Researcher: A binder for this site has to cover exposed aromatic and aliphatic side chains while accommodating the charged and polar groups around them. The target is the helix-turn-helix domain of the Escherichia coli transcriptional regulator RpiR, and the design is a 78-residue minibinder.

Target sequence: IGLAPYLRMKQEGMTENESRIVEWLLKPGNLSCAPAIKDVAEALAVSEAMIVKVSKLLGFSGFRNLRSALEDYFSQS

Starting binder: NNDDDDDPEATIELIRDIGKMLIKEALKQVRPKSRKKVKKAIRKATKKVIKEIKTKGLTAAQAIRRLLNIVRAILRAQ

The two are predicted to dock like this:
Amino acid sequence: IGLAPYLRMKQEGMTENESRIVEWLLKPGNLSCAPAIKDVAEALAVSEAMIVKVSKLLGFSGFRNLRSALEDYFSQS
Amino acid sequence: NNDDDDDPEATIELIRDIGKMLIKEALKQVRPKSRKKVKKAIRKATKKVIKEIKTKGLTAAQAIRRLLNIVRAILRAQ
């Protein structure tokens, strides 16, 4: 049980491009190499608005909250 | 006015969704005779964390960690 299974379940309702963003976020190390939302957008070749949209589709108020939850989740391993 | 700000209503809704997923996953792991007890315990844990969001102002990260820890304890007791 954990955050990652929840996020993968939410992917089932997403487009391929949206799902690609979630997969990138779940790969350990990717977020640590992208300190700002602009860096994440650049790495994925998507807009910052798209990252915010995906964060909300996952149930978070925005990307900052999603990022914080993922960083906390990954720190527990 | 950034959508990235902590929003307790959004966090509450998120915790409800995660709680439903945790029930579904937990019922795959427990004996049939324990399913009702475990489902009820996870629902109670979800309500407890929602109350803590309202009273203590938990962030999404804090609330998720809290809920996962409680559910892991429920499953270990089985």
């Amino acid at each position: 049980i954990g955050l990652a299974p929840y996020l993968r379940m939410k992917q089932e309702g997403m487009t391929e491009n949206e799902s690609r963003i979630v997969e990138w976020l779940l790969k350990p190390g990717n977020l640590s190499c992208a300190p700002a939302i602009k860096d994440v957008a650049e790495a994925l070749a998507v807009s910052e608005a798209m990252i915010v949209k995906v964060s909300k589709l996952l149930g978070f108020s925005g990307f900052r909250n999603l990022r914080s939850a993922l960083e906390d989740y990954f720190s527990q391993s | 006015n950034n959508d990235d700000d902590d929003d307790p209503e959004a966090t509450i809704e998120l915790i409800r969704d995660i709680g439903k997923m945790l029930i579904k996953e937990a019922l795959k792991q427990v004996r049939p005779k324990s399913r009702k007890k475990v489902k009820k315990a996870i629902r109670k844990a979800t309500k407890k964390v929602i109350k803590e969001i309202k009273t203590k102002g938990l962030t999404a990260a804090q609330a998720i960690r809290r809920l996962l820890n409680i559910v892991r304890a429920i499953l270990r007791a089985q």

How do they meet?

Modeller: The structures and binding changes are all computed from modelled interfaces, not measured. On the binder's first helix, Leu14, Asp17, Ile18 and Met21 gather around target Tyr6. On its third helix, Ala60 and Ile64 meet target Phe60, and Arg65 pairs with target Asp72. Its acidic N-terminal loop reaches target Arg64 and Asn65. Each variant is compared with the reference, the best design so far.

Researcher: Do D17P and I18L together make the predicted association less stable?

Modeller: Yes, far less stable. In the reference, both binder residues rest against target Tyr6, and Asp17 forms a salt bridge with target Lys10. The variant has no reliably modelled arrangement. Proline lacks a backbone amide hydrogen and may disrupt the first helix, though the pair cannot assign blame.

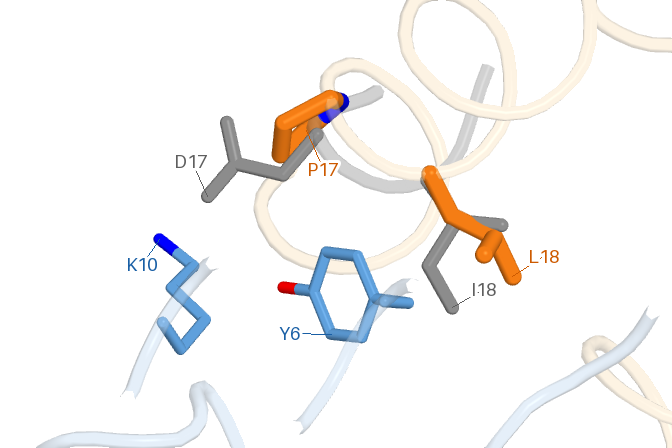
D17P and I18L are shown by target Tyr6 and Lys10, with old side chains gray, new ones orange and target residues blue. Here and below, any dashes link polar atoms that lie close in one sampled model; the discussion ignores those that don't recur across predictions.

Researcher: Is the binder expected to bind better with R31K and I64A?

Modeller: No, far worse, and its placement becomes uncertain. Binder Arg31 is a loop residue without a lasting target contact, whereas Ile64 sits against target Leu3 and Phe60. Losing that hydrophobic bulk to alanine is the likelier cause.

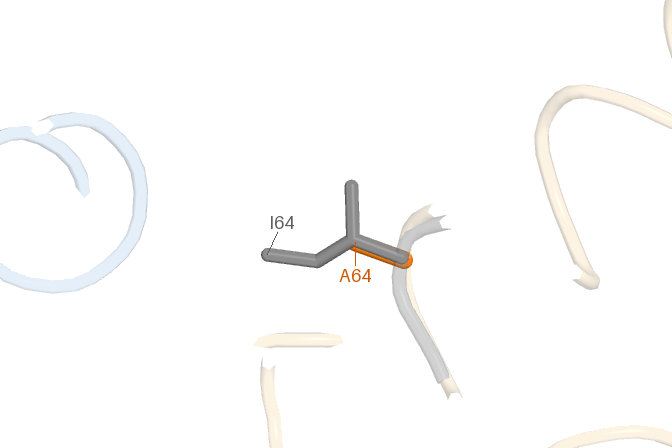
I64A is shown with the old binder overlaid on the new pose.

Researcher: Is I18L alone enhancing, neutral or detrimental for predicted affinity?

Modeller: Detrimental. Leucine still touches target Tyr6, but binder Leu14 and Asp17 lose contact with that ring, and gains elsewhere do not compensate. Moving the side-chain branch point may unsettle the neighbouring packing.

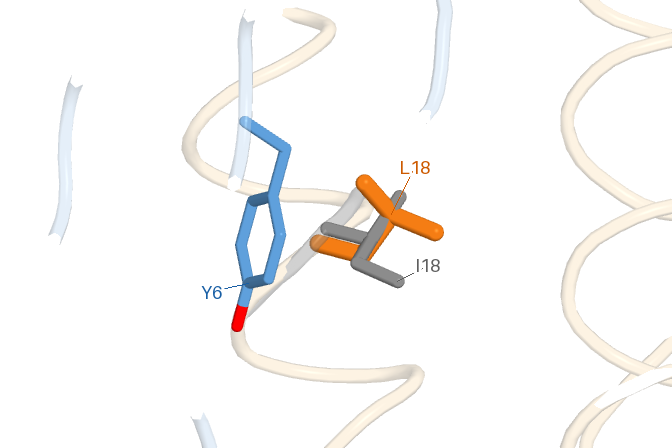
I18L is shown beside target Tyr6.

Researcher: Where does the R72H variant land relative to the reference?

Modeller: On par in the predictions, so it is not kept. Histidine lies against target Ile1 as arginine did on the third helix, which may be enough. Binder Ala61 gains target Ser68, while binder Leu75 loses target Ile1 and binder Asp5 loses its salt bridge to target Arg64.

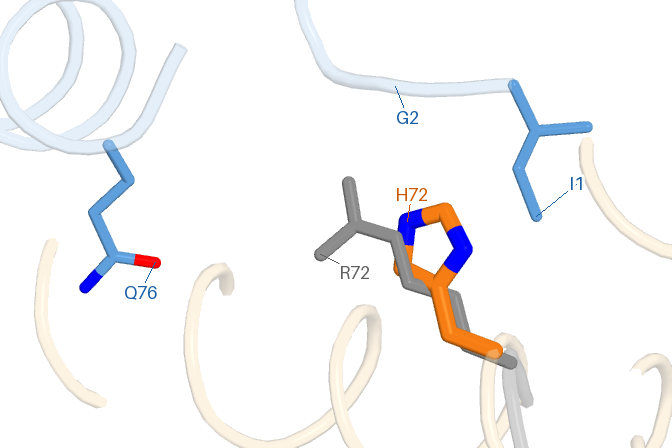
R72H is shown with target Ile1, Gly2 and Gln76.

Researcher: Does D17E make the modelled association less stable?

Modeller: No, stability is about the same, and the reference stays. The longer acid still touches target Tyr6 but gives up the bridge to target Lys10. The binder's loop also loses its bridge to target Arg64 while gaining contacts with target Val52, Lys56 and Phe63, so the changes may cancel.

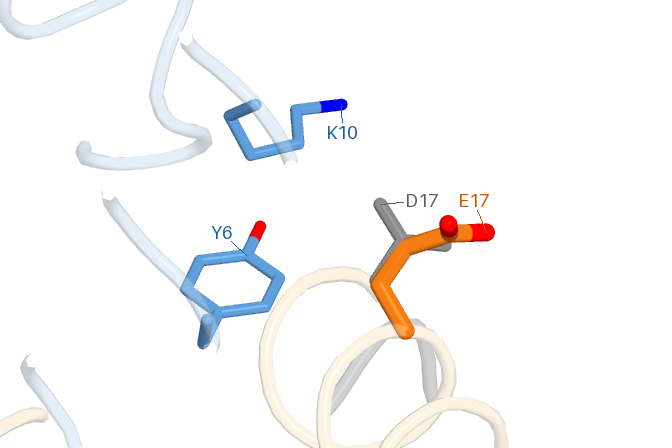
D17E is shown with target Tyr6 and Lys10.

Researcher: Is binding predicted to be better with D4E and R65Y?

Modeller: No, far worse. Binder Asp4 only grazed the target, whereas Glu4 makes backbone hydrogen bonds to target Ser61 and Asn65. Binder Tyr65 leans on target Gln76, but the neutral ring cannot reproduce arginine's salt bridge to target Asp72. That loss plausibly outweighs the gains, though neither replacement is isolated.

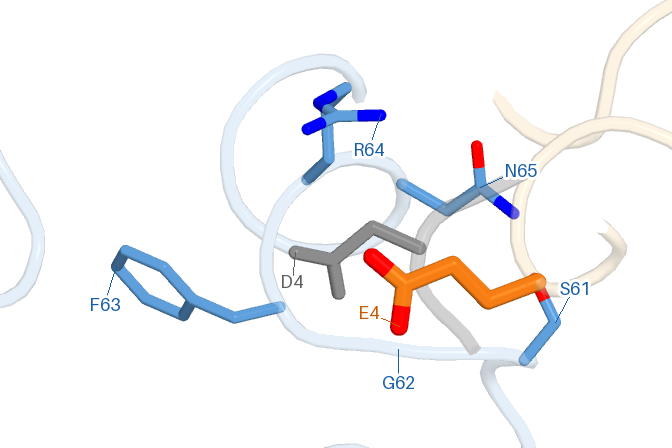
D4E is shown with target Ser61 through Asn65.

Researcher: How would you classify the computed effect of A10N with E25F on affinity?

Modeller: Strongly detrimental. Both binder positions lie on the first helix, where Ala10 skims target Gly59 and Ser61, and Glu25 skims target Ile1. No trustworthy complex emerges, and those faint contacts do not explain why.

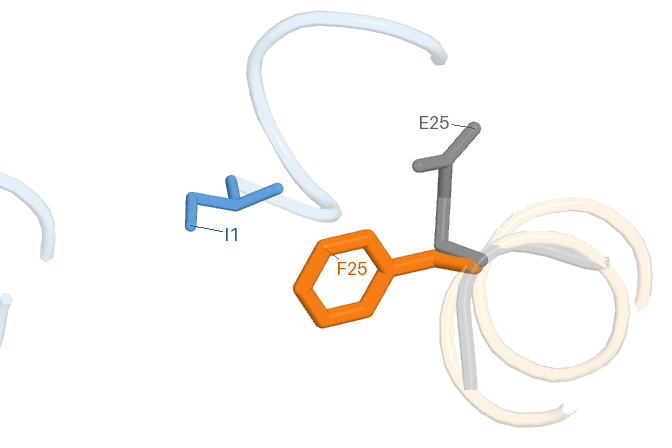
E25F is shown by target Ile1, with the old binder overlaid on the new pose.

Researcher: Where does D4I land against the reference?

Modeller: Level with it in the predictions, and it is not retained. Aspartate brushed target Ser61, Gly62 and Asn65, while the nonpolar isoleucine finds no steady partner. Binder Asp3 gains hydrogen bonds to target Ser61 and Asn65, perhaps offsetting the lost bridge from binder Asp5.

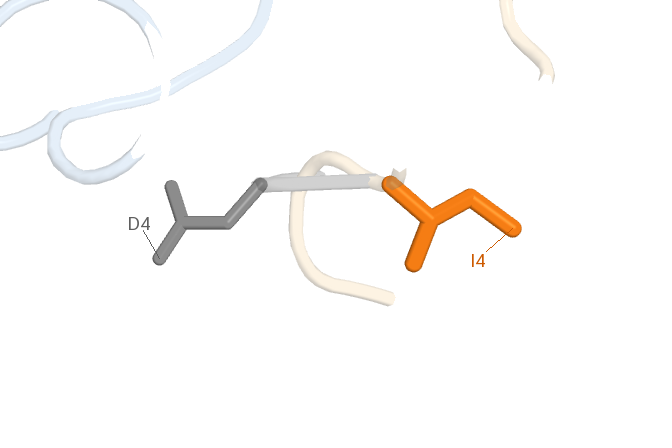
D4I is shown with the old binder superimposed on the new pose.

Researcher: Do I64Y and V71T destabilize the predicted association?

Modeller: Yes, severely, leaving no dependable binding geometry. Tyrosine may be too bulky or polar for the space binder Ile64 fills against target Leu3 and Phe60. Binder Val71 has no steady target contact, but threonine there could disturb the third helix.

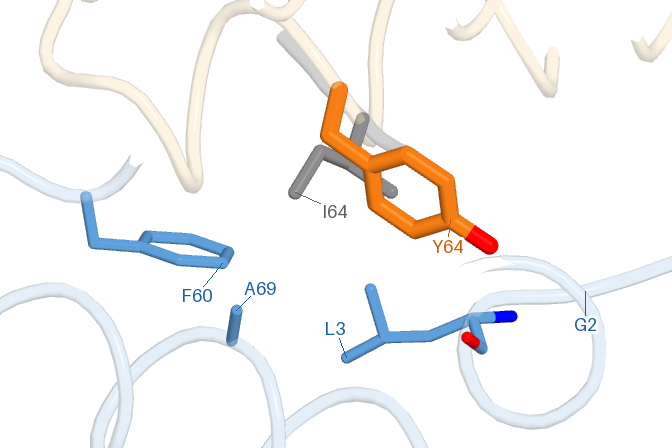
I64Y is shown among target Gly2, Leu3, Phe60 and Ala69.

Researcher: Does R72M give better predicted binding?

Modeller: No, worse. Methionine hardly reaches target Ile1, where arginine packed. Binder Asp17 also loses target Tyr6, and binder Ala60 loses target Phe60. Since histidine is tolerated here, keeping the contact may matter more than having a full positive charge.

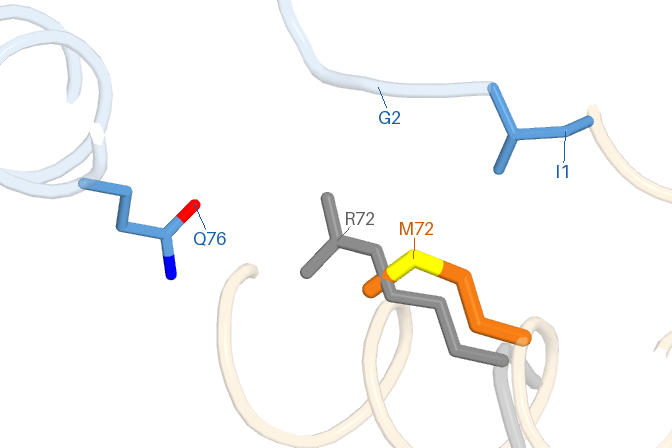
R72M is shown with target Ile1, Gly2 and Gln76.

Researcher: Are A10V and K40R together enhancing, neutral or detrimental?

Modeller: Slightly enhancing for predicted affinity, and both enter the reference. Where alanine scarcely touched, binder Val10 packs against target Phe60 and Ser61, although binder Asp5 loses its salt bridge. Position 40, on the second helix, has no steady target contact either way. Valine's added nonpolar surface is the likelier contributor, though it is not tested alone.

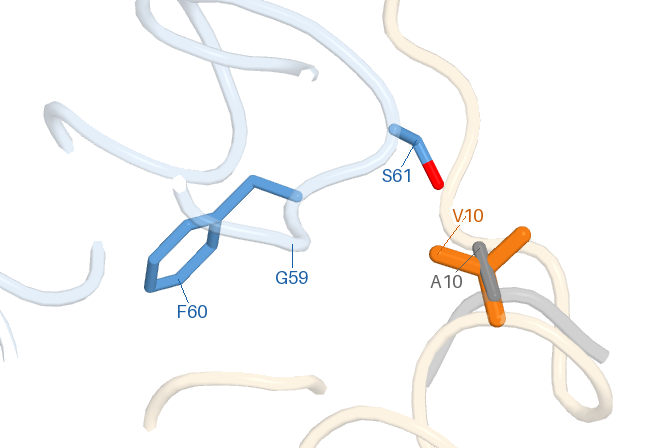
A10V is shown with target Gly59, Phe60 and Ser61.

Researcher: Where does the variant with I64L and R65N land?

Modeller: Far below the reference in the predictions. Binder Ile64 now rests on target Phe60, whereas leucine meets target Leu3 instead. Binder Asn65 hydrogen-bonds to target Gln76 but lacks the bridge to target Asp72. Either the altered packing or the lost charge pair could be responsible.

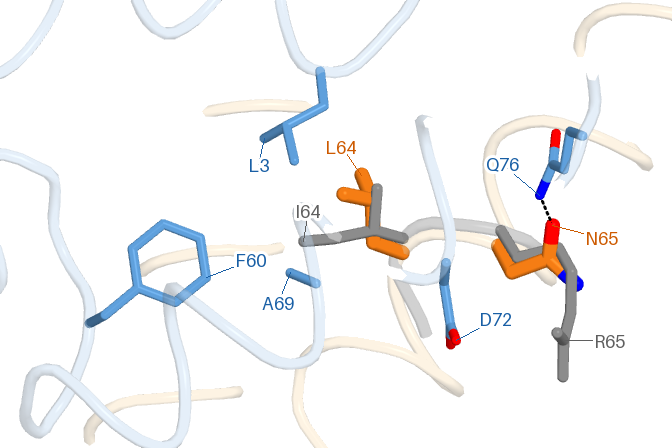
I64L and R65N are shown with target Leu3, Phe60, Ala69, Asp72 and Gln76.

Researcher: Does D5E make the association less stable?

Modeller: No, it is predicted to become slightly more stable, and the replacement is kept. In the binder's loop, Asp5 made a backbone hydrogen bond to target Ser61, while Glu5 only brushes target Ser61, Arg64 and Asn65. These contacts do not explain the gain.

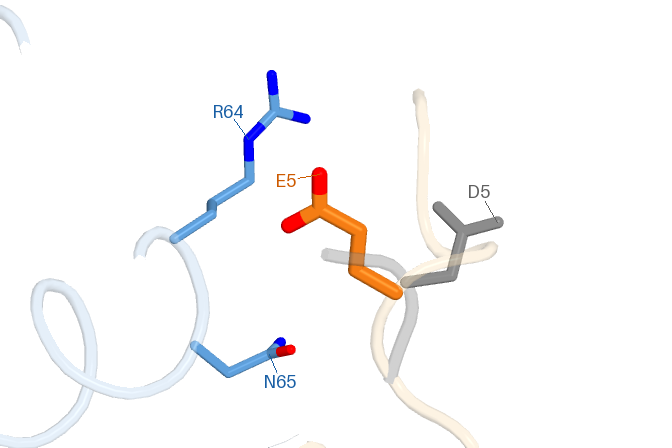
D5E is shown with target Arg64 and Asn65.

Researcher: Is the binder expected to bind better with D17E and M21F?

Modeller: Yes, better, and both are carried forward. Binder Phe21 keeps methionine's contacts with target Tyr6 and Met9 and adds target Pro5. Binder Glu17 loses the bridge to target Lys10 and only grazes target Tyr6. Because D17E alone is neutral in the starting design, the gain probably comes from the aromatic ring covering more of this hydrophobic patch.

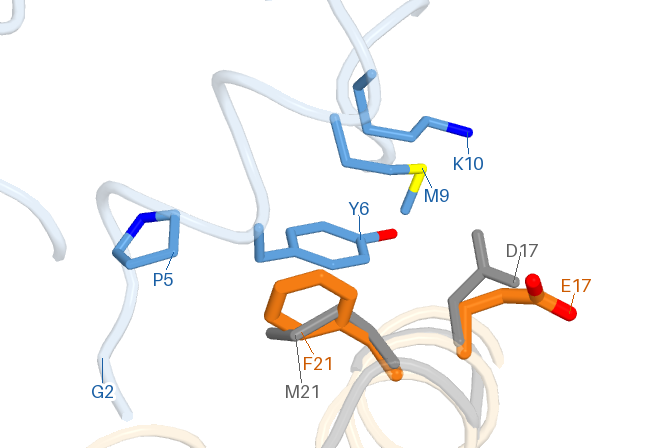
M21F and D17E are shown with target Gly2, Pro5, Tyr6, Met9 and Lys10.

Researcher: How would you classify D6E with K39R?

Modeller: Strongly detrimental to predicted affinity, with no convincing placement of the binder. Its Asp6 hydrogen-bonds to target Asn65 in the reference, while its Lys39, on the second helix, has no lasting target contact. The longer acid may spoil the loop's geometry, but the two effects cannot be separated.

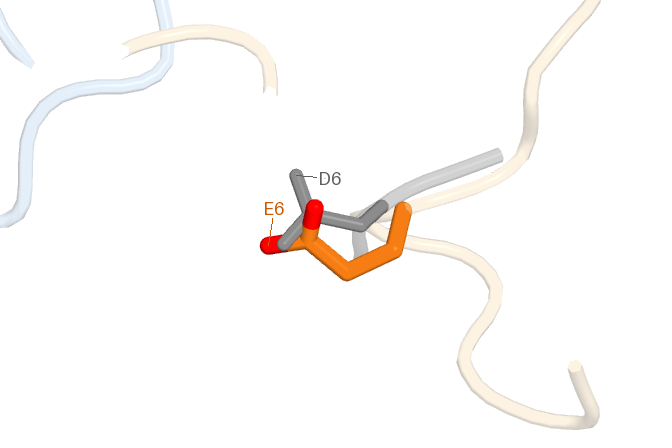
D6E is shown with the old binder overlaid on the new pose.

Researcher: Where does E25M land relative to the reference?

Modeller: Far below it, and the predicted complex is unreliable. Binder Glu25 only grazes target Ile1, so the contacts offer no explanation. Both variants with a hydrophobic residue here fare badly, suggesting that the first helix benefits from charge or polarity at this position.

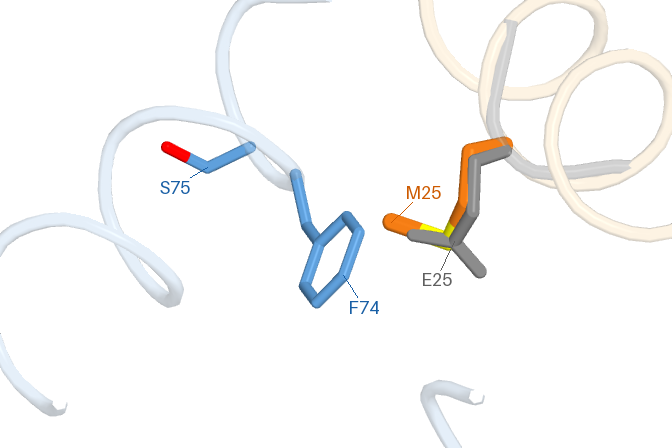
E25M is shown by target Phe74 and Ser75, with the old binder overlaid on the new pose.

Researcher: Do E5G and V10A make the predicted association less stable?

Modeller: Probably, so the reference stays. In that reference, binder Glu5 now hydrogen-bonds to target Ser61 and Arg64 and packs against the latter, whereas glycine just brushes target Asn65. Binder Ala10 gives up valine's packing on target Phe60 and Ser61. Either truncation could cost more than new loop hydrogen bonds to target Arg64 recover.

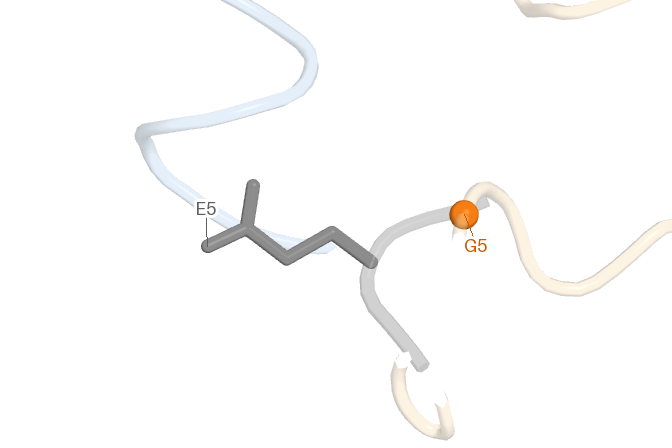
E5G is shown with the old binder superimposed on the new pose.

Researcher: Which design is best overall?

Modeller: The one carrying D5E, A10V, D17E, M21F and K40R. It is predicted to bind far better than the start, with a confidently modelled interface.

Final binder: NNDDEDDPEVTIELIREIGKFLIKEALKQVRPKSRKKVKRAIRKATKKVIKEIKTKGLTAAQAIRRLLNIVRAILRAQ

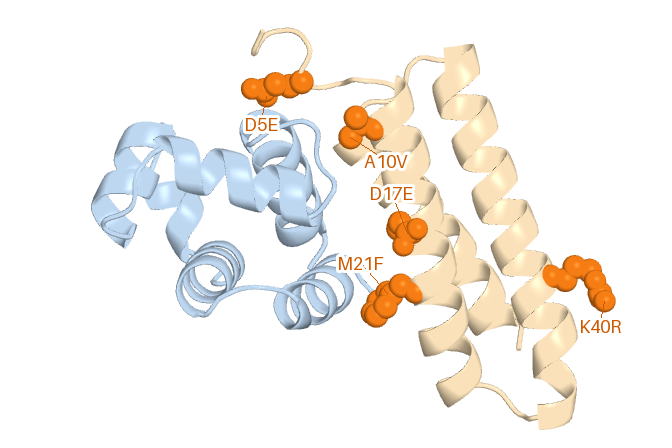
The final complex is shown with the target pale blue, the binder pale orange and side chains that differ from the start as orange spheres.

Researcher: What does this target want from a binder?

Modeller: The predictions favor closely fitted hydrophobic side chains. Binder Leu14, Ile18 and an aromatic residue at position 21 cover target Tyr6, while binder Val10, Leu14, Ala60 and Ile64 cover target Phe60. Shape appears to matter, since even leucine at binder position 18 is worse than isoleucine.

Around that core, they favor binder Arg65 opposite target Asp72, arginine or histidine at binder position 72 beside target Ile1, and binder Glu5 and Asp6 near target Ser61, Arg64 and Asn65. Binder position 17 accepts either acid, and its salt bridge looks dispensable.

They disfavor methionine at binder positions 25 and 72. On the weaker evidence of paired replacements, they also argue against proline in the first helix, reshaping binder Ile64, lengthening binder Asp6 and removing the positive charge from binder position 65.